# Substitutions in an antibody Fv against an MDMPI C-terminal domain-containing protein

Target, an MDMPI C-terminal domain-containing protein from Thermomonosporaceae: MDDGRTPELRLAALAAHLSARRLDVGLDSRGLRVRKAQAKGHVEDTISCRVRPEDGGRLWYFTSGGEPIAPADRVTDAAVFVLGHLAGEGR

Starting Fv: VH: EVKLVESGGGLVKPGGSLKLSCAASGFNFGDYIYSWIRQTPEKRLEWVATIYVIEGLTYYPDSVKGRFTISKDNARNTLYLQMSSLRSGDTALYYCTRYHFFDPDSNVWGQGTTVTVSS VL: DVLMTQTPLSLPVSLGDQASISCRSSQSLEDFSGNSPVEWYLQKPGQSPKLLIYKVSNRASGVPDRFSGSGSGTDFTLKISRVEAEDLGVYYCFQNDPTSRTFGSGTKLEIK

A model of the two together, with the target as the first chain:
């Protein structure tokens, strides 16, 4: 019960990092919604935090497509990944 | 029992410094967001600092930015507020708070410690 | 910084009256998920503030259903349908953005 709230705290920490980087963020029961305004429309994703069985059961952040982002104790690394993800892959 | 206990308040001259402490007990210190909130003699509530315990990300309003520093010591389950360049407008009762975005019922306030800035 | 303008500053009532307190923000508080991080607190004499309402309209645990919150955009309201003696004190609205936090000036609810 008490440990069931840890993914939520990890998402809140990531939300703060991304909001400080001027992304639109929103937290709800589905996860952390993130959006970056573009010249034409916007790009967005929903970030989740859950156990990654492949990494010894550590908590990780994931994209909405299920791509692993970073361990949830590496919030700054996760923020960098999300910023790059929303800016587009490659050039 | 979940508890936050502030200490370190006192009388300080303008331009002086003071370090407040907030001792946490009864819960896992490392998993929460902490803030200092102050209440002025006029009973206004003012946010002065927040620390996200993971990665130590900190935020301040402009009124205290550069003068106040929030910090923590995970080994001692203690939150700090280092205040410098104190002004009469910093006179207040300083509360330590614990915050959880998804479980606001788990928010906890201490009883406060008084800081008086007077010449 | 977001300003929270709270009115009235003092609200004298008789027991059993309806009370209404207004809070206006200097900019829209709606986040990308459509939530506004607006909370209401009650501080009774000699006590720390206690949470009543979060996310505009959700009652905190143990808060009677005579308390209700509403609003959107920049305008938010706390209502008490039938004031009881235990409801007296100072009410504060509060916005809780992840990087910034702001309280309203407070409304003292007191007996006429």
């Amino acid at each position: 019960m008490d440990d069931g709230r840890t993914p939520e705290l990890r998402l809140a920490a990531l939300a703060a990092h991304l909001s400080a980087r001027r992304l639109d963020v929103g937290l709800d029961s589905r996860g952390l919604r993130v959006r970056k305004a573009q010249a034409k429309g916007h790009v967005e994703d929903t970030i989740s935090c859950r156990v990654r069985p492949e990494d010894g059961g550590r908590l990780w952040y994931f994209t909405s497509g299920g791509e692993p982002i970073a361990p949830a104790d590496r919030v700054t690394d996760a923020a960098v990944f999300v910023l790059g993800h929303l800016a587009g892959e490659g050039r | 029992e979940v508890k936050l206990v502030e200490s370190g308040g006192g009388l300080v001259k303008p331009g002086g410094s003071l370090k407040l402490s907030c001792a946490a007990s009864g819960f896992n210190f490392g998993d929460y967001i902490y803030s200092w909130i102050r209440q002025t003699p006029e009973k206004r509530l003012e946010w002065v600092a927040t620390i996200y315990v993971i990665e130590g990300l900190t935020y301040y309003p402009d009124s205290v930015k550069g003068r106040f520093t929030i910090s923590k010591d995970n080994a001692r389950n203690t939150l700090y507020l280092q205040m410098s360049s104190l002004r009469s407008g910093d006179t207040a009762l300083y509360y330590c708070t614990r915050y959880h975005f998804f479980d606001p019922d788990s928010n906890v306030w201490g009883q406060g410690t008084t800081v008086t800035v007077s010449s | 910084d977001v300003l929270m303008t709270q009115t009235p500053l003092s609200l004298p009532v008789s027991l059993g009256d309806q009370a209404s307190i207004s809070c206006r923000s200097s900019q829209s508080l709606e986040d990308f998920s459509g939530n506004s991080p607006v909370e209401w607190y009650l501080q009774k004499p000699g006590q720390s503030p206690k949470l009543l309402i979060y996310k505009v309209s959700n009652r905190a645990s143990g808060v009677p259903d005579r308390f209700s919150g509403s609003g959107s955009g920049t305008d938010f309201t706390l209502k008490i349908s039938r004031v009881e003696a235990e409801d007296l004190g100072v009410y504060y609205c509060f916005q809780n953005d992840p990087t910034s936090r702001t309280f309203g000036s407070g409304t003292k609810l007191e007996i006429k």

The site centres on a target helix running from Arg5 to Ala20, charged at its start and rich in alanine further along. Beside it lie the strand from Asp24 to Asp28, a neighbouring strand carrying Arg33 and Arg35, and the region around Val75.

Binder residues carry H: or L: for the heavy or light chain and are numbered sequentially along each chain. Unprefixed residues belong to the target. All structures and outcomes are computed, not measured, and real binding may differ. The starting Fv is the first lead.

## Design 1: H:Asp31Glu, H:Phe102Asp, L:Asp31Glu

Against the current lead, the predicted binding outcome for these substitutions is a large loss. In the lead, H:Asp31 forms a salt bridge with Arg10, L:Asp31 touches Gly26, and H:Phe102 rests on Glu8, Leu27 and Asp28. The variant has no reliable pose. A carboxylate placed between Glu8 and Asp28 is a plausible cause, though the two lengthened acids may contribute.

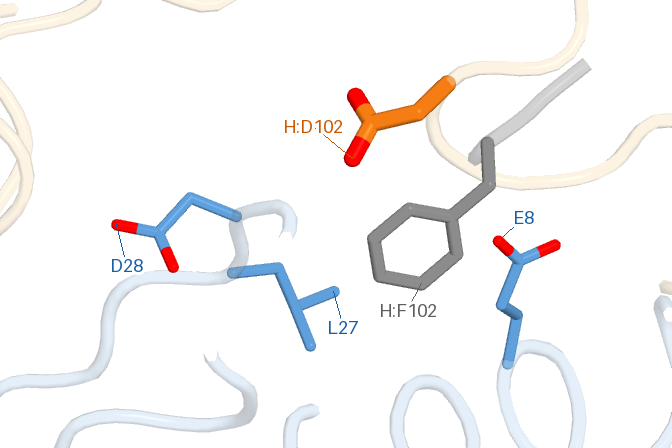
H:Phe102Asp overlaid on the earlier pose near Glu8, Leu27 and Asp28, with the old side chain gray, the new one orange and target residues blue. Here and below, any dashes link polar atoms that lie close in one sampled model; the text counts only contacts that most of the models share.

## Design 2: H:Phe101Arg, H:Phe102Asn, L:Phe32Asp

There is reason to expect that this combination makes binding much weaker. H:Phe101 covers Ala12 and Leu27 beside H:Phe102, while L:Phe32 lies across both strands, touching Asp24, Val25, Arg33 through Arg35, and Glu44. With all three rings replaced by polar groups, no dependable complex emerges. Lost nonpolar packing is the likely reason, but it cannot be assigned to one position.

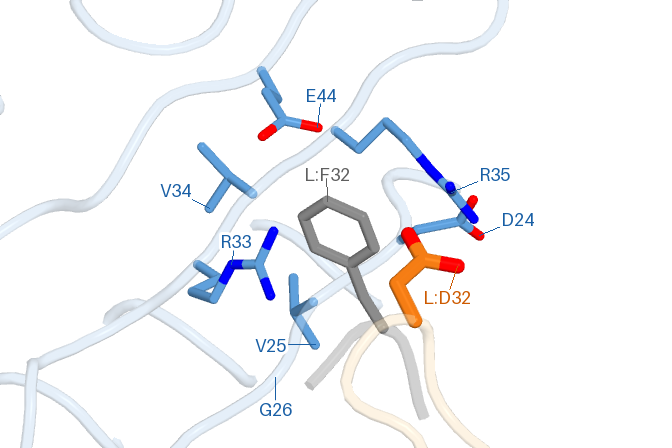
L:Phe32Asp overlaid on the earlier pose, with Asp24, Val25, Arg33, Arg35 and Glu44.

## Design 3: L:Pro98Phe

The computed binding call for L:Pro98Phe is a gain. Proline in CDR-L3 reaches only Ala16. Phenylalanine keeps that contact and adds Ala15, Val25 and Leu27, spanning helix and strand. The small alanines appear to leave room for a ring to bury nonpolar surface.

Elsewhere, H:Ile54 picks up Leu9, while H:Tyr59 leaves Ala20 and H:Phe102 leaves Asp28. This design becomes the current lead.

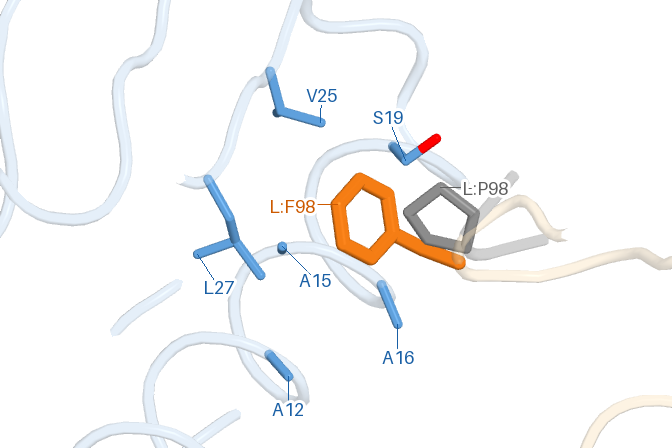
L:Pro98Phe with Ala15, Ala16, Val25 and Leu27.

## Design 4: H:Glu55Leu

The H:Glu55Leu variant is predicted to associate far less readily than the current lead. In the lead, this CDR-H2 glutamate forms a salt bridge with Arg10 and packs against Ala13 and Val75. Leucine keeps Val75 and meets Asp73, but loses Arg10 and Ala13. Since this is the only substitution, the result suggests that the charge pair is worth more than nonpolar bulk here. H:Glu55 stays.

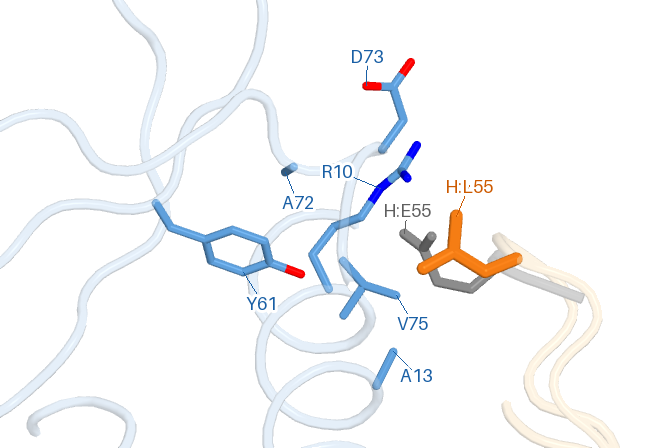
H:Glu55Leu with Arg10, Ala13, Asp73 and Val75.

## Design 5: H:Glu55Phe, L:Phe32Asp, L:Ser33Trp

Under these substitutions, interaction with the target is expected to be strongly disfavoured. They remove the Arg10 salt bridge, the ring lying across the strands, and the hydroxyl with which L:Ser33 bonds to Asp28. The variant cannot be placed with confidence. Any of these losses could matter, as could the bulk of tryptophan.

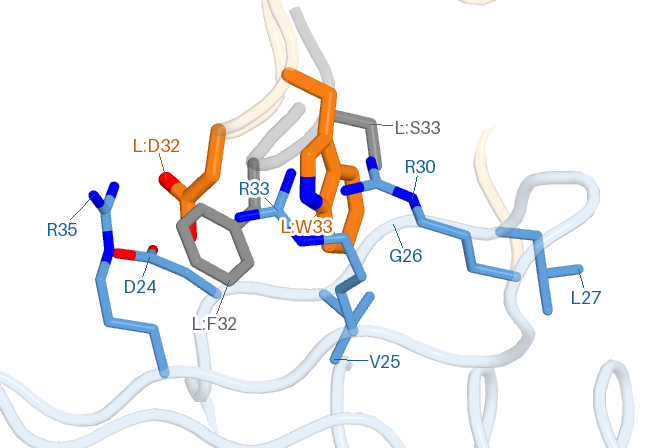
L:Ser33Trp and L:Phe32Asp overlaid on the earlier pose, with Asp24 through Leu27, Arg33 and Arg35.

## Design 6: H:Val53Ile, H:Phe102Leu, L:Glu30Ser

Relative to the current lead, the modelled binding outcome for this set is a gain. H:Leu102 keeps the ring's contacts with Glu8 and Leu27 and also reaches Asp28, so an aliphatic side chain appears to serve here. H:53 and L:30 make no persistent target contact before or after.

New hydrogen bonds join H:Asp31 to the Arg5 backbone, H:His100 to Glu8, and L:Ser33 to Arg33. Packing is lost between H:Glu55 and Val75, L:Asp31 and Gly26, and L:Phe32 and Glu44. No substitution can be credited alone, and all three carry forward as the current lead.

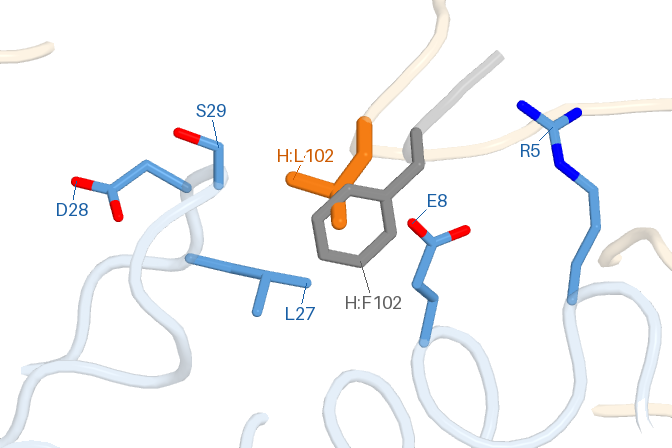
H:Phe102Leu with Glu8, Leu27 and Asp28.

## Design 7: H:Tyr52Asn, H:Tyr59His, L:Phe98Tyr

These substitutions are expected to make binding much weaker. In the lead, H:Tyr52 covers Ala12, Ala13 and Ala16, and both H:Tyr59 and L:Phe98 also meet Ala16. The variant yields no trustworthy pose. Each replacement is smaller or more polar, which probably suits these methyl groups poorly.

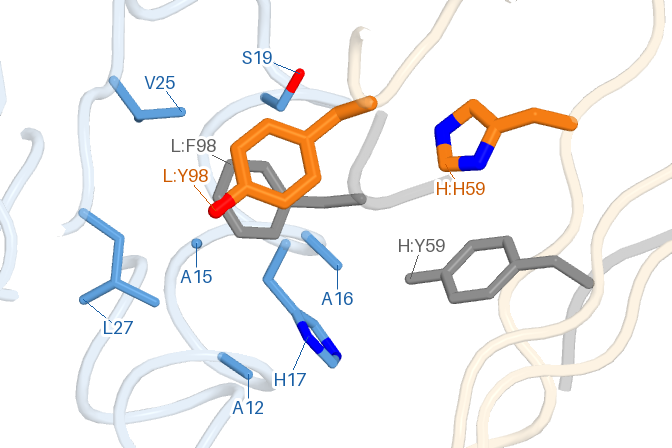
L:Phe98Tyr and H:Tyr59His with Ala15, Ala16, His17, Val25 and Leu27.

## Design 8: H:Tyr32Ala, H:Tyr52Phe, L:Phe98Tyr

The predicted binding call for this combination is a large loss. H:Tyr32 hydrogen-bonds to Arg5, whereas alanine only grazes Leu9. H:Phe52 retains the tyrosine's alanine contacts, and L:Tyr98 keeps Ala15, Ala16 and Val25 but loses Leu27.

H:Asp31 also moves from Arg5 to Leu9, and H:Ile54 leaves Thr6. Regaining the H:Glu55 contact with Val75 and a backbone hydrogen bond from L:Phe32 to Val25 does not compensate. A looser hold on the start of the helix and a poorer fit at L:98 are both plausible causes.

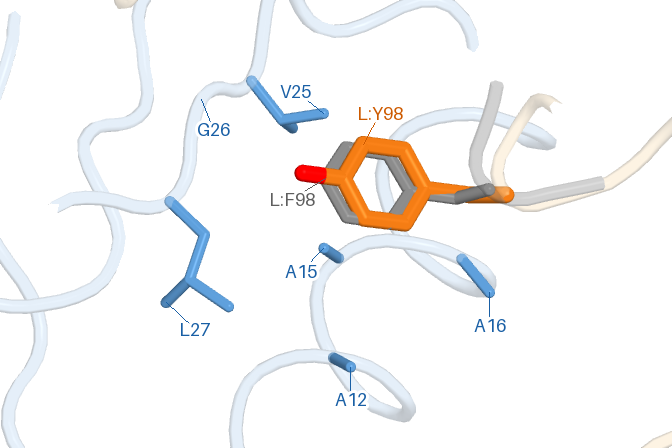
L:Phe98Tyr with Ala15, Ala16, Val25 and Leu27.

## Design 9: H:Tyr32Asp, H:Glu55Gln, L:Phe98Val

This variant is predicted to associate far less readily than the current lead. Aspartate might pair with Arg5 but lacks tyrosine's reach, glutamine removes the charge facing Arg10, and valine is probably too short to span Ala15 to Leu27. With no reliable pose, these remain inferences from the lead's contacts.

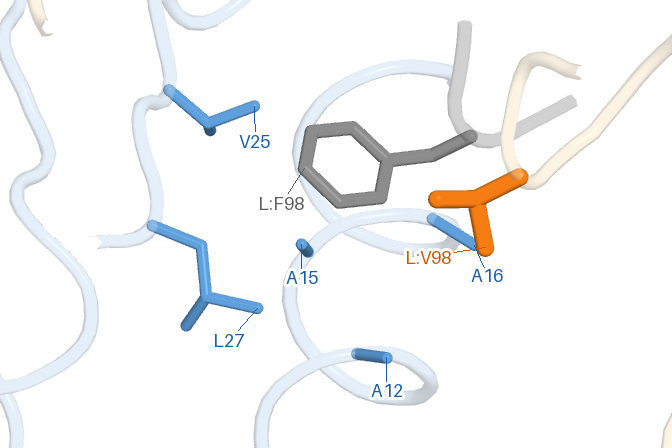
L:Phe98Val with Ala12, Ala15, Ala16, Val25 and Leu27.

## Design 10: H:Asp31Glu, H:Glu55Tyr, H:Leu102Gln

With these substitutions, the modelled interaction is strongly disfavoured. They lengthen the residue bonded to the Arg5 backbone, remove the acid paired with Arg10, and put an amide where leucine packs on Leu27. No convincing complex results. Losing the salt bridge could be enough, as design 4 suggests, but it is not isolated here.

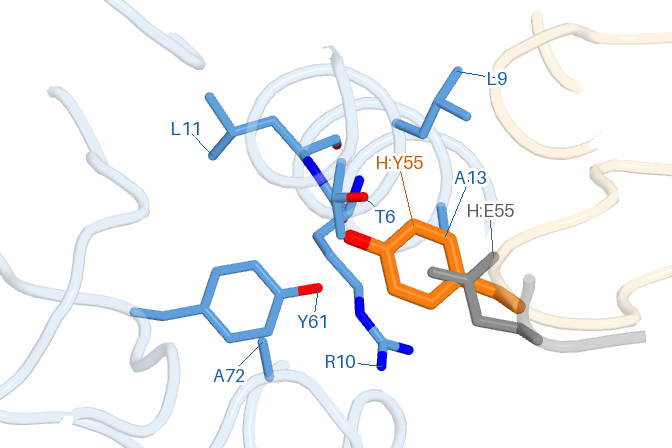
H:Glu55Tyr overlaid on the earlier pose, with Thr6, Leu9, Arg10 and Ala13.

## Design 11: H:Tyr52Pro, H:Phe101Gly, L:Asp97Gln

Compared with the current lead, the expected binding outcome for this set is a large loss. H:Tyr52 and H:Phe101 both cover Ala12, while L:Asp97 only brushes Ser19. The variant's placement is uncertain. Proline and glycine remove much of the surface facing the helix and may also reshape their loops.

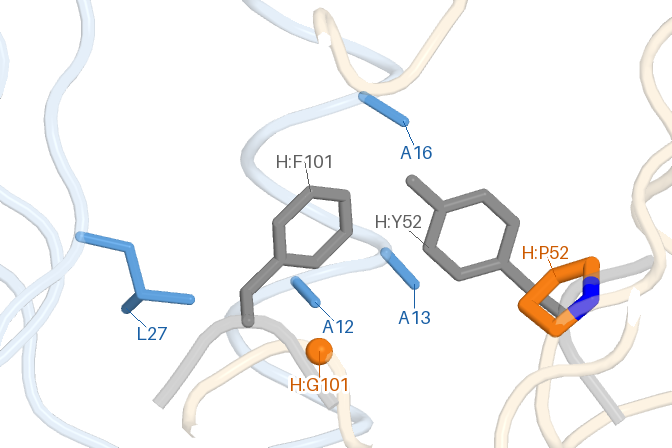
H:Tyr52Pro and H:Phe101Gly overlaid on the earlier pose, with Ala12, Ala13, Ala16 and Leu27.

## Design 12: H:Glu55Ser, L:Phe32Glu, L:Lys55Ile

There is reason to expect much weaker binding from this combination. Serine cannot replace the Arg10 salt bridge. Glutamate at L:32 could in principle pair with Arg33 or Arg35, but it gives up the ring's packing and brings negative charge near Asp24. L:Lys55 makes only marginal contact with Leu27. No dependable pose is available to separate these effects.

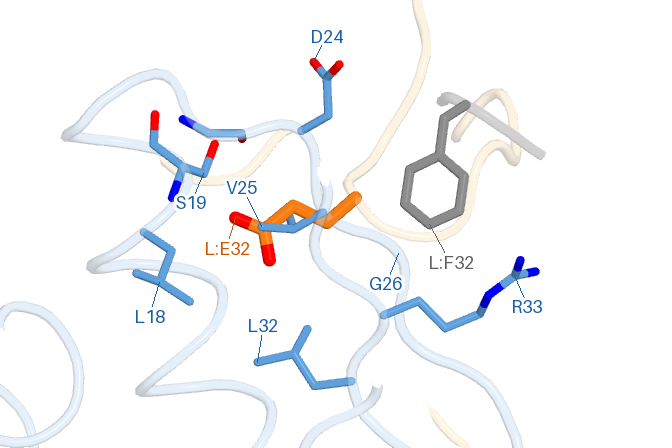
L:Phe32Glu overlaid on the earlier pose, with Asp24, Val25, Gly26 and Arg33.

## Design 13: H:Tyr52Met, H:Ile54His, L:Phe98Arg

The computed binding call for these substitutions is a large loss. In the lead, H:Ile54 fits against Thr6, Leu9 and Arg10, and the two rings cover the alanine-rich face. The variant has no credible pose. Burying arginine against Val25 and Leu27 is likely costly, although the heavy-chain substitutions may disturb packing too.

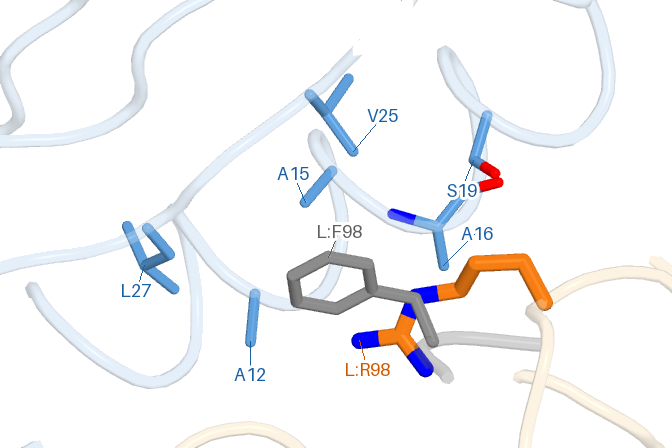
L:Phe98Arg with Ala15, Ala16, Val25 and Leu27.

## Design 14: L:Asp97Arg

The L:Asp97Arg variant is expected to associate far less readily than the current lead. Aspartate scarcely contacts Ser19, yet this substitution alone leaves no reliable pose. The contacts do not explain the result. A longer, oppositely charged side chain might disturb the loop that presents L:Phe98.

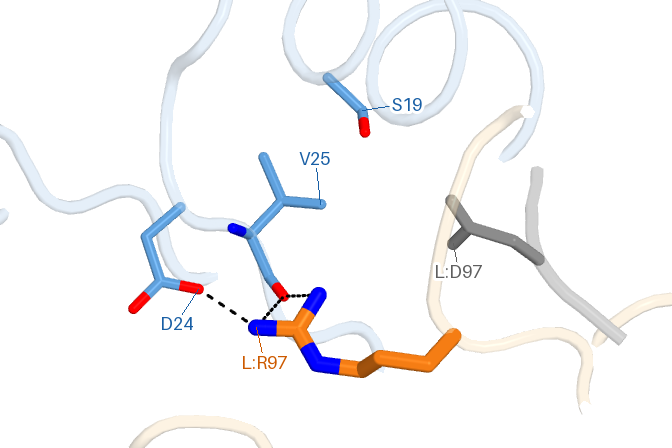
L:Asp97Arg with Ser19, Asp24 and Val25.

## Design 15: L:Asp31Pro, L:Ser100His, L:Arg101Leu

Under these substitutions, interaction with the target is predicted to be favoured. L:Asp31 only skims Val25 and Gly26, whereas proline packs against Asp24 and Arg35. It also removes an acid near Asp24 and may stiffen CDR-L1. L:100 and L:101 make no lasting target contact in either form.

H:Phe101 regains Leu27, L:Thr99 packs on Ala20, and L:Asp97 gains a backbone hydrogen bond to Ser19. The bonds from H:Asp31 to Arg5 and L:Ser33 to Arg33 disappear. The gain belongs to the set, which becomes the current lead.

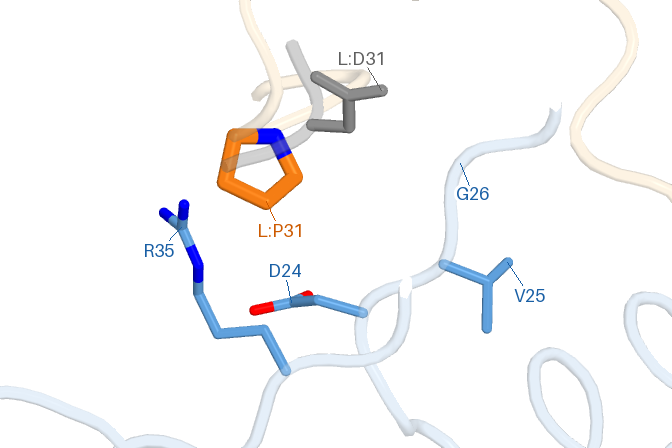
L:Asp31Pro with Asp24, Val25, Gly26 and Arg35.

## Design 16: H:Ile54Val, H:Leu102Asn, L:Phe98Ser

Against the current lead, the predicted binding outcome for this combination is a large loss. The Fv adopts a different pose. H:Val54 meets Thr76 instead of Thr6, Leu9 and Arg10. H:Asn102 leaves Glu8, Leu27 and Asp28 and only grazes Ala20, while L:Ser98 sits against Arg22 and Leu23. Trimming these nonpolar side chains together probably removes too much of the packing that sets the original orientation.

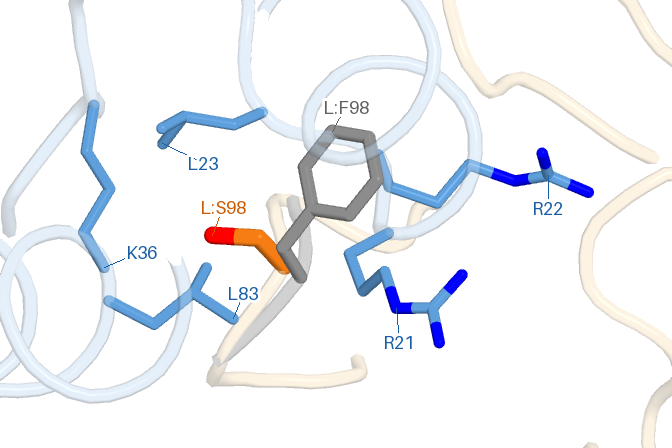
L:Phe98Ser with the earlier binder overlaid on the variant's pose, showing Arg21, Arg22 and Leu23.

## The final design

Design 15 is the best overall, with a confidently modelled interface and predicted binding far better than the start. It carries H:Val53Ile, H:Phe102Leu, L:Glu30Ser, L:Asp31Pro, L:Pro98Phe, L:Ser100His and L:Arg101Leu.

Final sequence: VH: EVKLVESGGGLVKPGGSLKLSCAASGFNFGDYIYSWIRQTPEKRLEWVATIYIIEGLTYYPDSVKGRFTISKDNARNTLYLQMSSLRSGDTALYYCTRYHFLDPDSNVWGQGTTVTVSS VL: DVLMTQTPLSLPVSLGDQASISCRSSQSLSPFSGNSPVEWYLQKPGQSPKLLIYKVSNRASGVPDRFSGSGSGTDFTLKISRVEAEDLGVYYCFQNDFTHLTFGSGTKLEIK

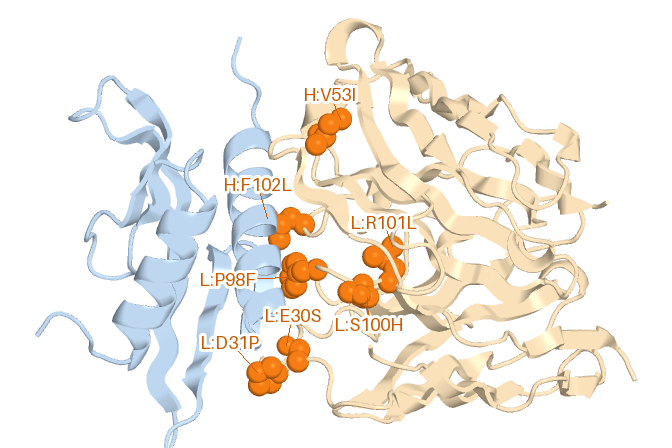
The whole final complex, with the target pale blue, the binder pale orange, and side chains that differ from the start as orange spheres.

## What this target wants

The predictions favour a nonpolar centre over the helix alanines, Val25 and Leu27. Phenylalanine at L:98 has the clearest support, having improved predicted binding by itself. Around it, the best design keeps rings at H:52, H:59 and H:101, isoleucine at H:54 and leucine at H:102. L:Phe32 and L:Pro31 cover the strands. Evidence for these surrounding positions comes from combined substitutions.

At the charged end of the helix, the predictions favour complementary polar groups: H:Glu55 for Arg10, H:Tyr32 and H:Asp103 for Arg5, and H:His100 for Glu8. H:Asp31 remains close to the like-charged Asp3, a possible weak point.

The modelled results argue against replacing the acid at H:55, putting small or polar side chains at L:98, and making H:102 or L:32 polar. Arginine at L:97 is also strongly disfavoured, so a residue with little direct contact is not necessarily free to change.